# A nanobody against a DUF5659 domain

The target is a DUF5659 domain-containing protein from Lachnospiraceae.

Target sequence: MVSSNITGKKYDPASVAYIANIKQSYLYLRNNANLLDILYTNTKSGSLVFVFEKNDQLKELYELWNRHELV

Starting nanobody, numbered sequentially along the chain: QVQLQESGGGLVQAGGSLRLSCAASGTDSSSHRTGWYRQAPGKQREWVAGILTEGVTQYADFVKGRFTISRDNAKNTVFLQMNSLKPEDTAVYYCNRTTVNPVDWDTPWGKGTQVTVSS

All structures here are models, and the effects on binding are estimates that no experiment has tested.

## CDR3 and its CDR1 neighbors

Design 1 introduces T99Y+V103Y+W105M into CDR3 of the starting nanobody, the first parent. Binder Thr99 grazes target Tyr18, while Val103 contacts target Ala17, Lys54 and Tyr62. Binder Trp105 rests against target Lys54, Leu58, Lys59 and Tyr62. Predicted affinity decreases sharply, and no reliable binding arrangement emerges. Methionine may cover this patch less well than an indole ring, though either new tyrosine could also interfere.

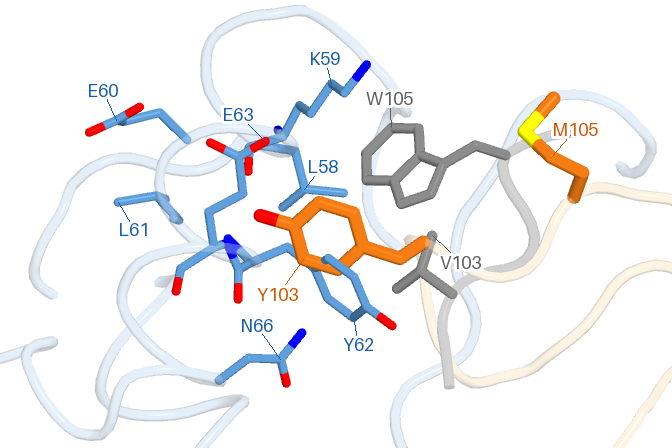
V103Y+W105M overlaid on the parent's pose near target Leu58, Lys59 and Tyr62, with old side chains gray, new ones orange and target residues blue. In every panel, a dashed line is a polar contact in that particular model; only those that persist from model to model count as bonds in the text.

Design 2 carries R33M+N101D. In CDR1, Arg33 touches target Pro13 and hydrogen-bonds to Tyr18. In CDR3, Asn101 pairs backbone to backbone with target Tyr18 and bonds to the backbone of Ala20 and Asn21. Predicted affinity increases, and this becomes the parent. Met33 keeps only the Tyr18 packing, while Asp101 preserves all the asparagine's bonds. A carboxylate may accept hydrogen bonds from backbone NH groups more strongly, but the mutations cannot be credited separately.

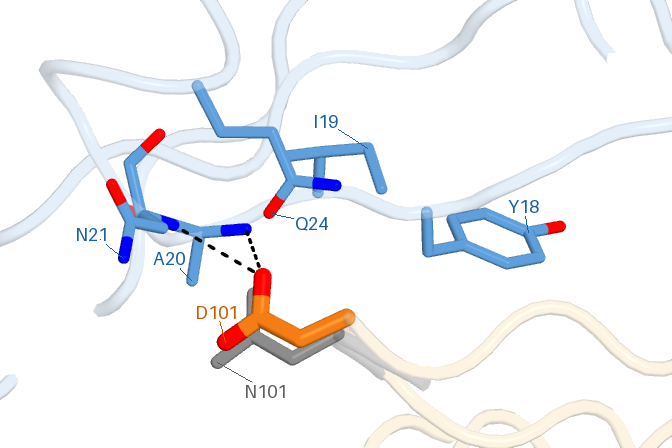
N101D beside target Tyr18, Ala20 and Asn21.

Design 3 combines T98V+V100Y+D104L. Binder Thr98 and Val100 both lie against target Tyr18, Val100 also meets Ala20, and the Asp104 backbone bonds to target Lys54. The result is a large predicted loss, with no dependable pose. Tyrosine may be too bulky at position 100, and the other mutations remove polar groups.

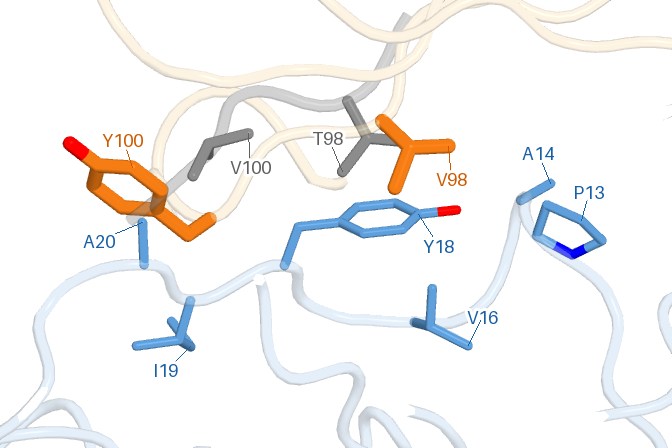
T98V+V100Y overlaid on the parent's pose near target Pro13, Tyr18 and Ala20.

Design 4, M33Q+E54D+V100Y, alters all three CDRs. Binder Met33 and Val100 touch target Tyr18, and Glu54 in CDR2 touches target Thr41 and Thr43. The combination is predicted to weaken binding greatly, leaving the placement uncertain. Tyr100 is again a suspect, although unproven.

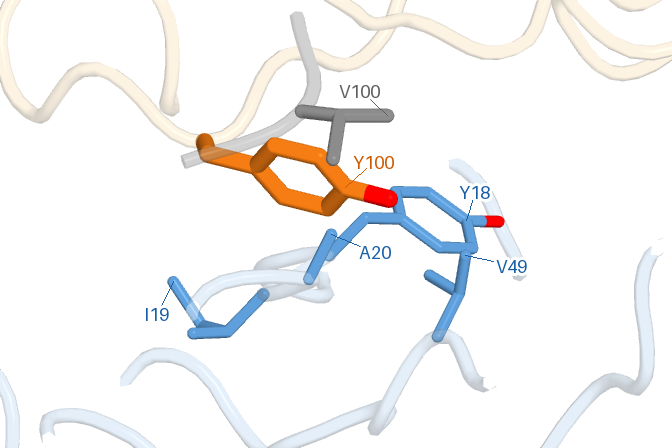
V100Y overlaid on the parent's pose near target Tyr18, Ala20 and Val49.

In design 5, M33F+L52M+W105Q replaces binder Met33 at target Tyr18, Leu52 with its faint contact to target Thr41 and Val49, and Trp105 at the target's Lys54–Tyr62 patch. Predicted affinity decreases steeply, and the complex cannot be modeled reliably. Glutamine probably offers too little nonpolar surface to replace tryptophan.

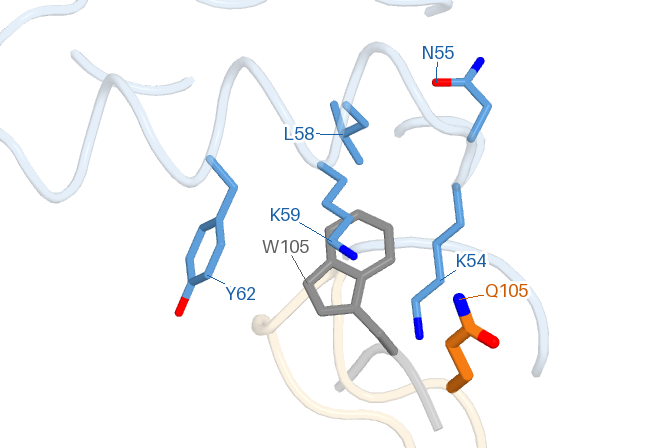
W105Q near target Lys54, Leu58, Lys59 and Tyr62.

Design 6 makes T98Q+D104E+W105V. Binder Thr98 contacts target Tyr18, while Asp104 and Trp105 both engage target Lys54, the latter along with Leu58, Lys59 and Tyr62. A predicted loss follows. Gln98 keeps the Tyr18 contact and Glu104 reaches target Lys59, but Val105 makes no lasting contact and binder Val103 leaves Lys54. Valine appears too short to span the patch.

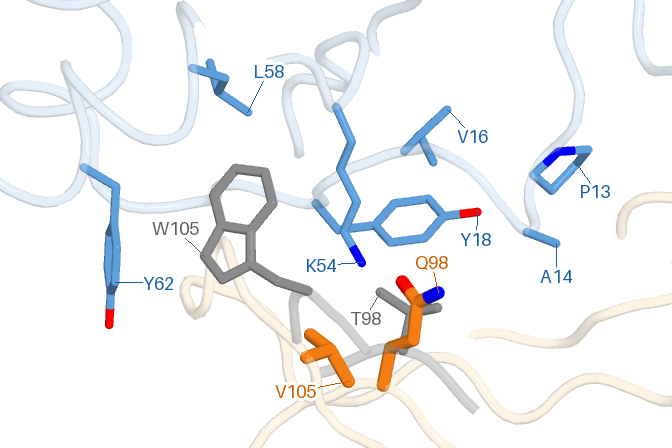
T98Q+W105V with target Tyr18, Lys54, Leu58 and Tyr62.

## The target strand around Tyr18

Design 7 applies M33L+D101P to binder Met33, which touches target Tyr18, and Asp101, which bonds to the target backbone at Tyr18, Ala20 and Asn21. Predicted affinity decreases greatly, with no credible pose. Proline has neither a backbone NH nor a side-chain acceptor, so it probably cannot sustain these bonds.

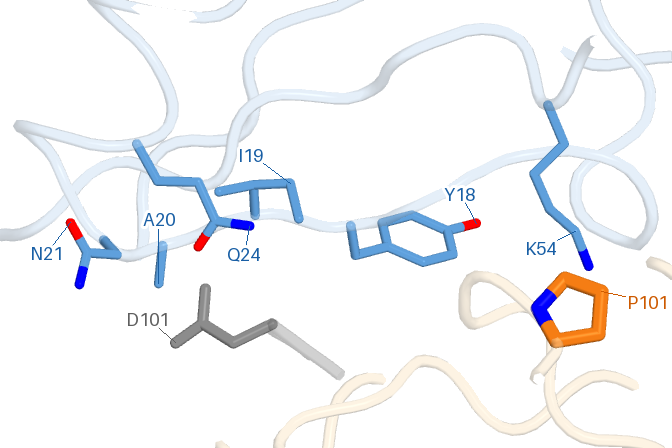
D101P overlaid on the parent's pose near target Tyr18, Ala20 and Asn21.

Design 8 contains T98L+T99D+D104N. Binder Thr98 lies against target Tyr18, Thr99 skims the same residue, and the Asp104 backbone bonds to target Lys54. The predicted loss is large. With the pose unresolved, contacts offer no explanation.

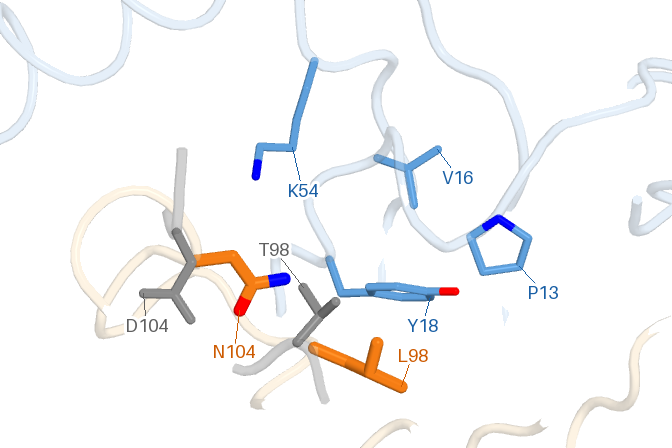
T98L+D104N with target Val16, Tyr18 and Lys54.

Design 9, S29D+H32N+W105D, changes two CDR1 residues that lack persistent target contacts, together with Trp105 on the target's Lys54–Tyr62 patch. These mutations are predicted to weaken binding severely, and no trustworthy pose results. The two target lysines might seem to invite aspartate, but their long aliphatic stems probably favor a broad ring.

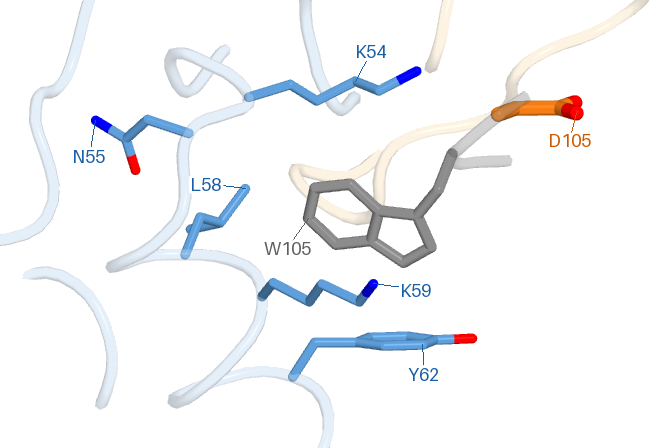
W105D overlaid on the parent's pose near target Lys54, Leu58, Lys59 and Tyr62.

Design 10 introduces V100Y+V103K+D104P. Binder Val100 contacts target Tyr18 and Ala20, and the backbones of Val103 and Asp104 bond to target Tyr62 and Lys54, respectively. Predicted affinity decreases sharply. Tyr100 extends to target Val49 and Trp105 gains a backbone bond to Lys54, but Lys103 only brushes the target and Pro104 disengages. Binder Asp101 also loses its bonds to target Tyr18 and Ala20, suggesting that the added packing does not repay a displaced loop.

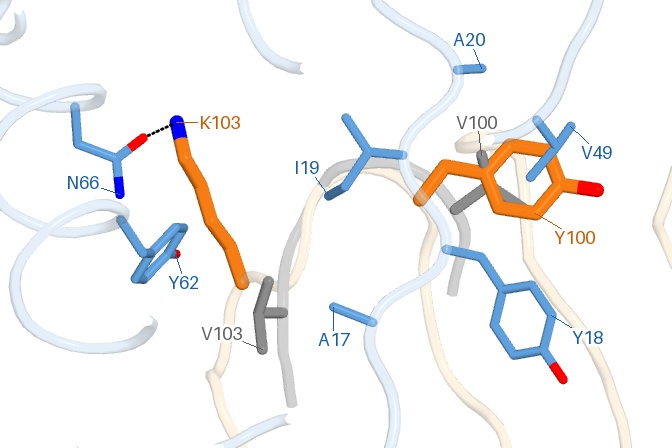
V100Y+V103K with target Tyr18, Ala20, Val49 and Tyr62.

Design 11 carries T99K+V100N+P102N. Binder Thr99 and Pro102 lightly touch target Tyr18 and Tyr62, respectively, while Val100 sits against Tyr18 and Ala20. This set is predicted to weaken binding. The nanobody shifts, bringing CDR2 against target Tyr18 and Leu39, and Asp101 again loses its Tyr18 and Ala20 bonds. Asn100 retains only the Tyr18 contact. Losing a nonpolar side chain and a rigid proline may loosen the loop.

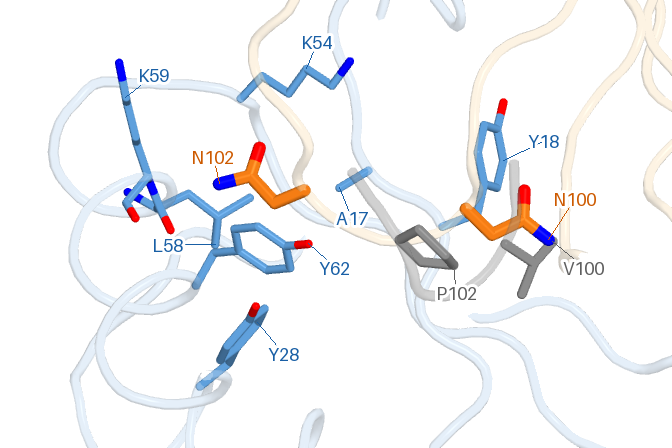
V100N+P102N with target Tyr18, Lys54 and Tyr62.

## CDR2 and the adjoining surface

Design 12 makes E54D+Q58V in CDR2, where Glu54 contacts target Thr41 and Thr43, and Gln58 contacts target Val2. Predicted affinity decreases. Neither replacement stays in touch with the target, and binder Val103 leaves target Lys54. Both side chains are shorter and may fall out of reach in this pose.

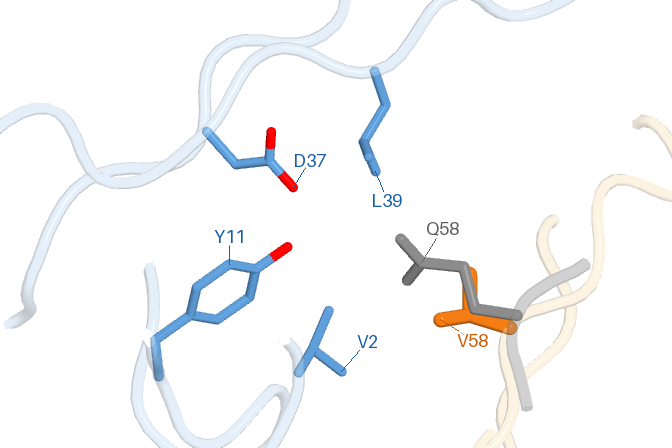
Q58V near target Val2, Tyr11, Asp37 and Leu39.

Design 13 combines S31R+Q58R+T99P. Binder Ser31 has no regular partner, Gln58 meets target Val2, and Thr99 grazes target Tyr18. The outcome is a predicted gain, and all three mutations are carried forward. Arg31 hydrogen-bonds to target Ser47, while Arg58 forms a salt bridge with target Asp37 and leans on Leu39. The arginines' reach plausibly extends the interface. Pro99 remains a marginal contact but may stiffen CDR3.

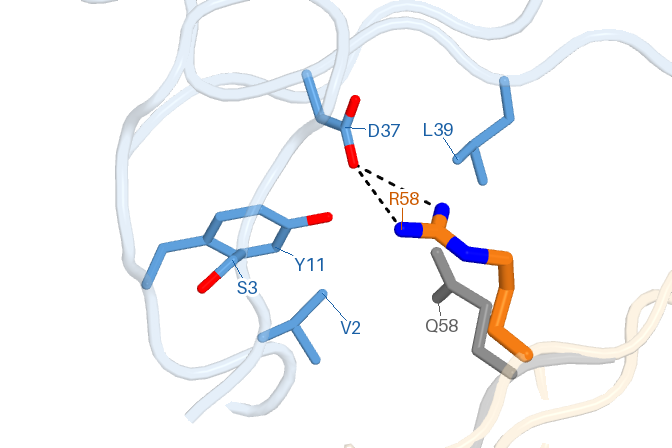
Q58R near target Val2, Asp37 and Leu39.

Design 14 introduces E54D+T98N+V100I. In the parent, Glu54 touches target Thr43, Thr98 touches Tyr18, and Val100 touches Tyr18 and Ala20. The mutations are predicted to strengthen binding, making this the new parent. Asp54 contacts target Thr41 and bonds to the Asn42 backbone, Asn98 adds bonds to the target backbone at Pro13 and Val16, and Ile100 rests on Ala20. Binder Trp105 gains backbone bonds to target Lys54 and Tyr62, although the Arg58 salt bridge and some Val103 packing disappear. The added hydrogen bonds probably outweigh these losses. Since E54D also occurs in two predicted losses, any benefit from it may depend on its neighbors.

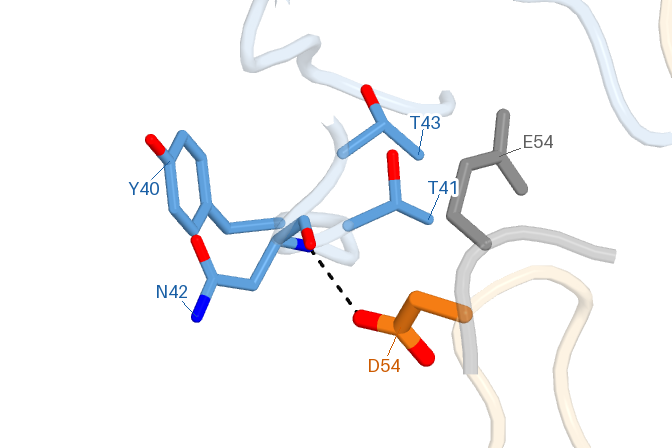
E54D beside target Thr41, Asn42 and Thr43.

## The target backbone and the Lys54–Tyr62 patch

Design 15 applies N98M+D101M+W105V. Binder Asn98 and Asp101 hydrogen-bond to the target backbone between Pro13 and Asn21, and Trp105 covers the Lys54–Tyr62 patch. A large predicted loss results. Met98 still touches target Tyr18 and Met101 pairs through its backbone, but their side-chain bonds are gone and Val105 disengages. The pose shifts, pulling framework Tyr37 off target Ala14. Nonpolar side chains seem poor substitutes beside exposed backbone.

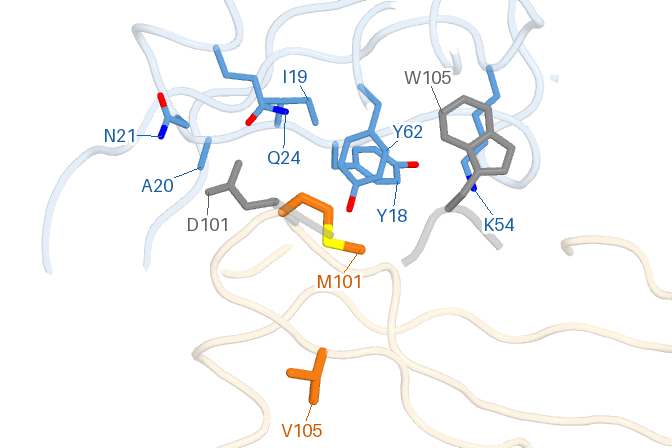
D101M+W105V with target Tyr18, Ala20, Lys54 and Tyr62.

Design 16 contains R58Y+D101M+W105I. Binder Arg58 now touches target Val2 and bonds to Tyr11, Asp101 bonds to target Tyr18, Ala20 and Asn21, and Trp105 spans its usual patch. Predicted affinity decreases greatly, without a well-defined pose. Removing both the carboxylate and the indole probably leaves CDR3 poorly anchored.

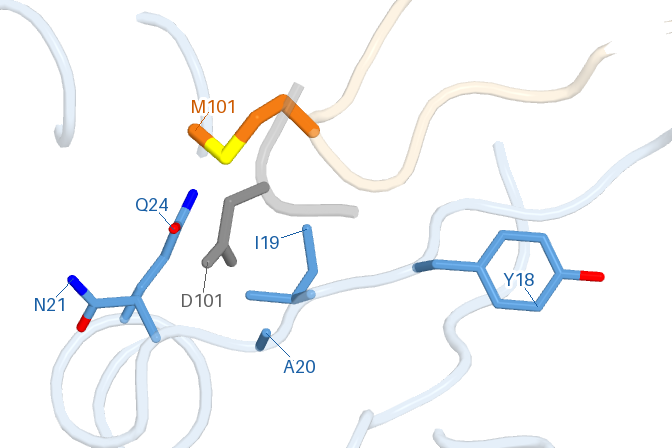
D101M near target Tyr18, Ala20 and Asn21.

Design 17 makes D54L+V103S+W105Y. Binder Asp54 bonds to target Asn42, the Val103 backbone bonds to target Tyr62, and Trp105 engages Lys54, Leu58, Lys59 and Tyr62. The changes are predicted to weaken binding substantially. Ser103 keeps its backbone bond, but Leu54 only touches target Thr41, and Tyr105 contacts just Lys54 and Tyr62, with no backbone bonds. Even an aromatic replacement appears to cover too little.

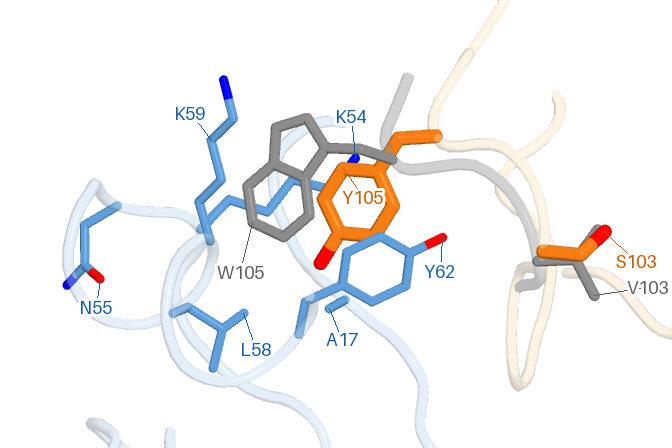
V103S+W105Y with target Lys54, Leu58, Lys59 and Tyr62.

Design 18 carries R58K+D101A+D106T. Binder Arg58 bonds to target Tyr11, Asp101 bonds to Tyr18, Ala20 and Asn21, and Asp106 skims target Lys54. The predicted loss is large. Thr106 remains marginal, Lys58 keeps only the Val2 contact, and Ala101 keeps only the Tyr18 pairing. The bonds from binder Asp54 to Asn42 and Trp105 to Tyr62 also vanish. With Trp105 retained, this suggests that the polar contacts matter in their own right.

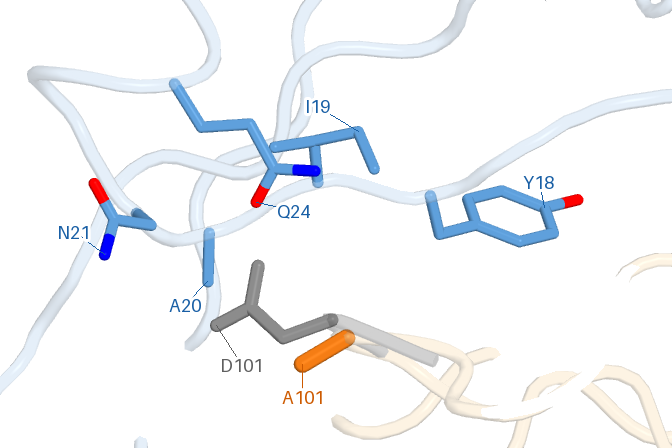
D101A beside target Tyr18, Ala20 and Asn21.

Design 19, D101N+W105D, restores the original residue at the target's Tyr18–Asn21 backbone and replaces the tryptophan on the Lys54–Tyr62 patch. Predicted affinity decreases steeply. Asn101 preserves the hydrogen bonds and Arg58 regains its salt bridge, but Asp105 merely brushes target Lys54. Binder Tyr37, Trp47 and Asp54 also lose contacts. The missing indole is the likelier cause, although its effect is not isolated.

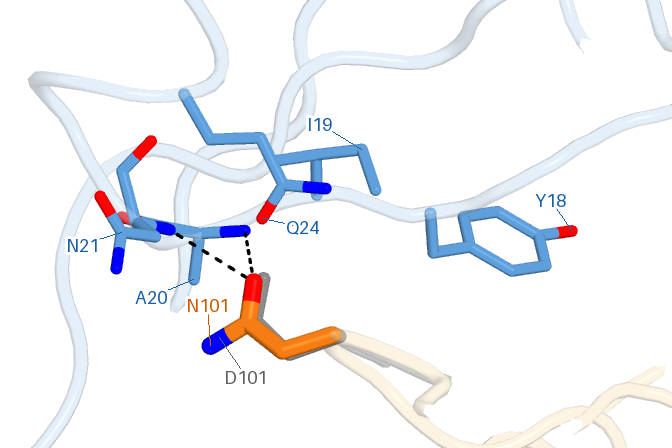
D101N beside target Tyr18, Ala20 and Asn21.

## What the target wants from a binder

Design 14 is the best overall, with a confidently modeled interface and a large predicted gain over the start. It carries S31R+R33M+E54D+Q58R+T98N+T99P+V100I+N101D.

Final sequence: QVQLQESGGGLVQAGGSLRLSCAASGTDSSRHMTGWYRQAPGKQREWVAGILTDGVTRYADFVKGRFTISRDNAKNTVFLQMNSLKPEDTAVYYCNRNPIDPVDWDTPWGKGTQVTVSS

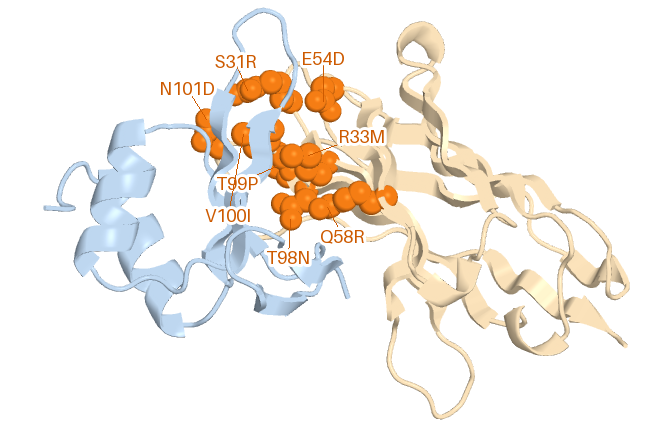
The final complex, with the target pale blue, the binder pale orange and the side chains that differ from the start as orange spheres.

Every design changes several residues, so preferences at single positions are inferences. The predictions favor a CDR3 with two anchors. One is short polar side chains, Asn98 and Asp101, bonding to the target backbone at Pro13, Val16, Ala20 and Asn21, with residue 101 also pairing with Tyr18. The other is Trp105 across target Lys54, Leu58, Lys59 and Tyr62. Every design that replaces this tryptophan shows a predicted loss.

Around these anchors, the predictions favor a branched aliphatic residue at binder position 100 against target Ala20, Met33 against Tyr18, and retention of Val103 and Asp104. At the rim, they favor Arg31 and Arg58 reaching polar partners and, in this setting, Asp54 at target Asn42. Framework Tyr37, Trp47 and Trp109 complete the interface near the target's N-terminus, Pro13 and Ala14.

The models argue against nonpolar residues at binder positions 98 and 101, tyrosine at 100, smaller side chains at 105, and loop changes that pull residue 101 away from the target strand.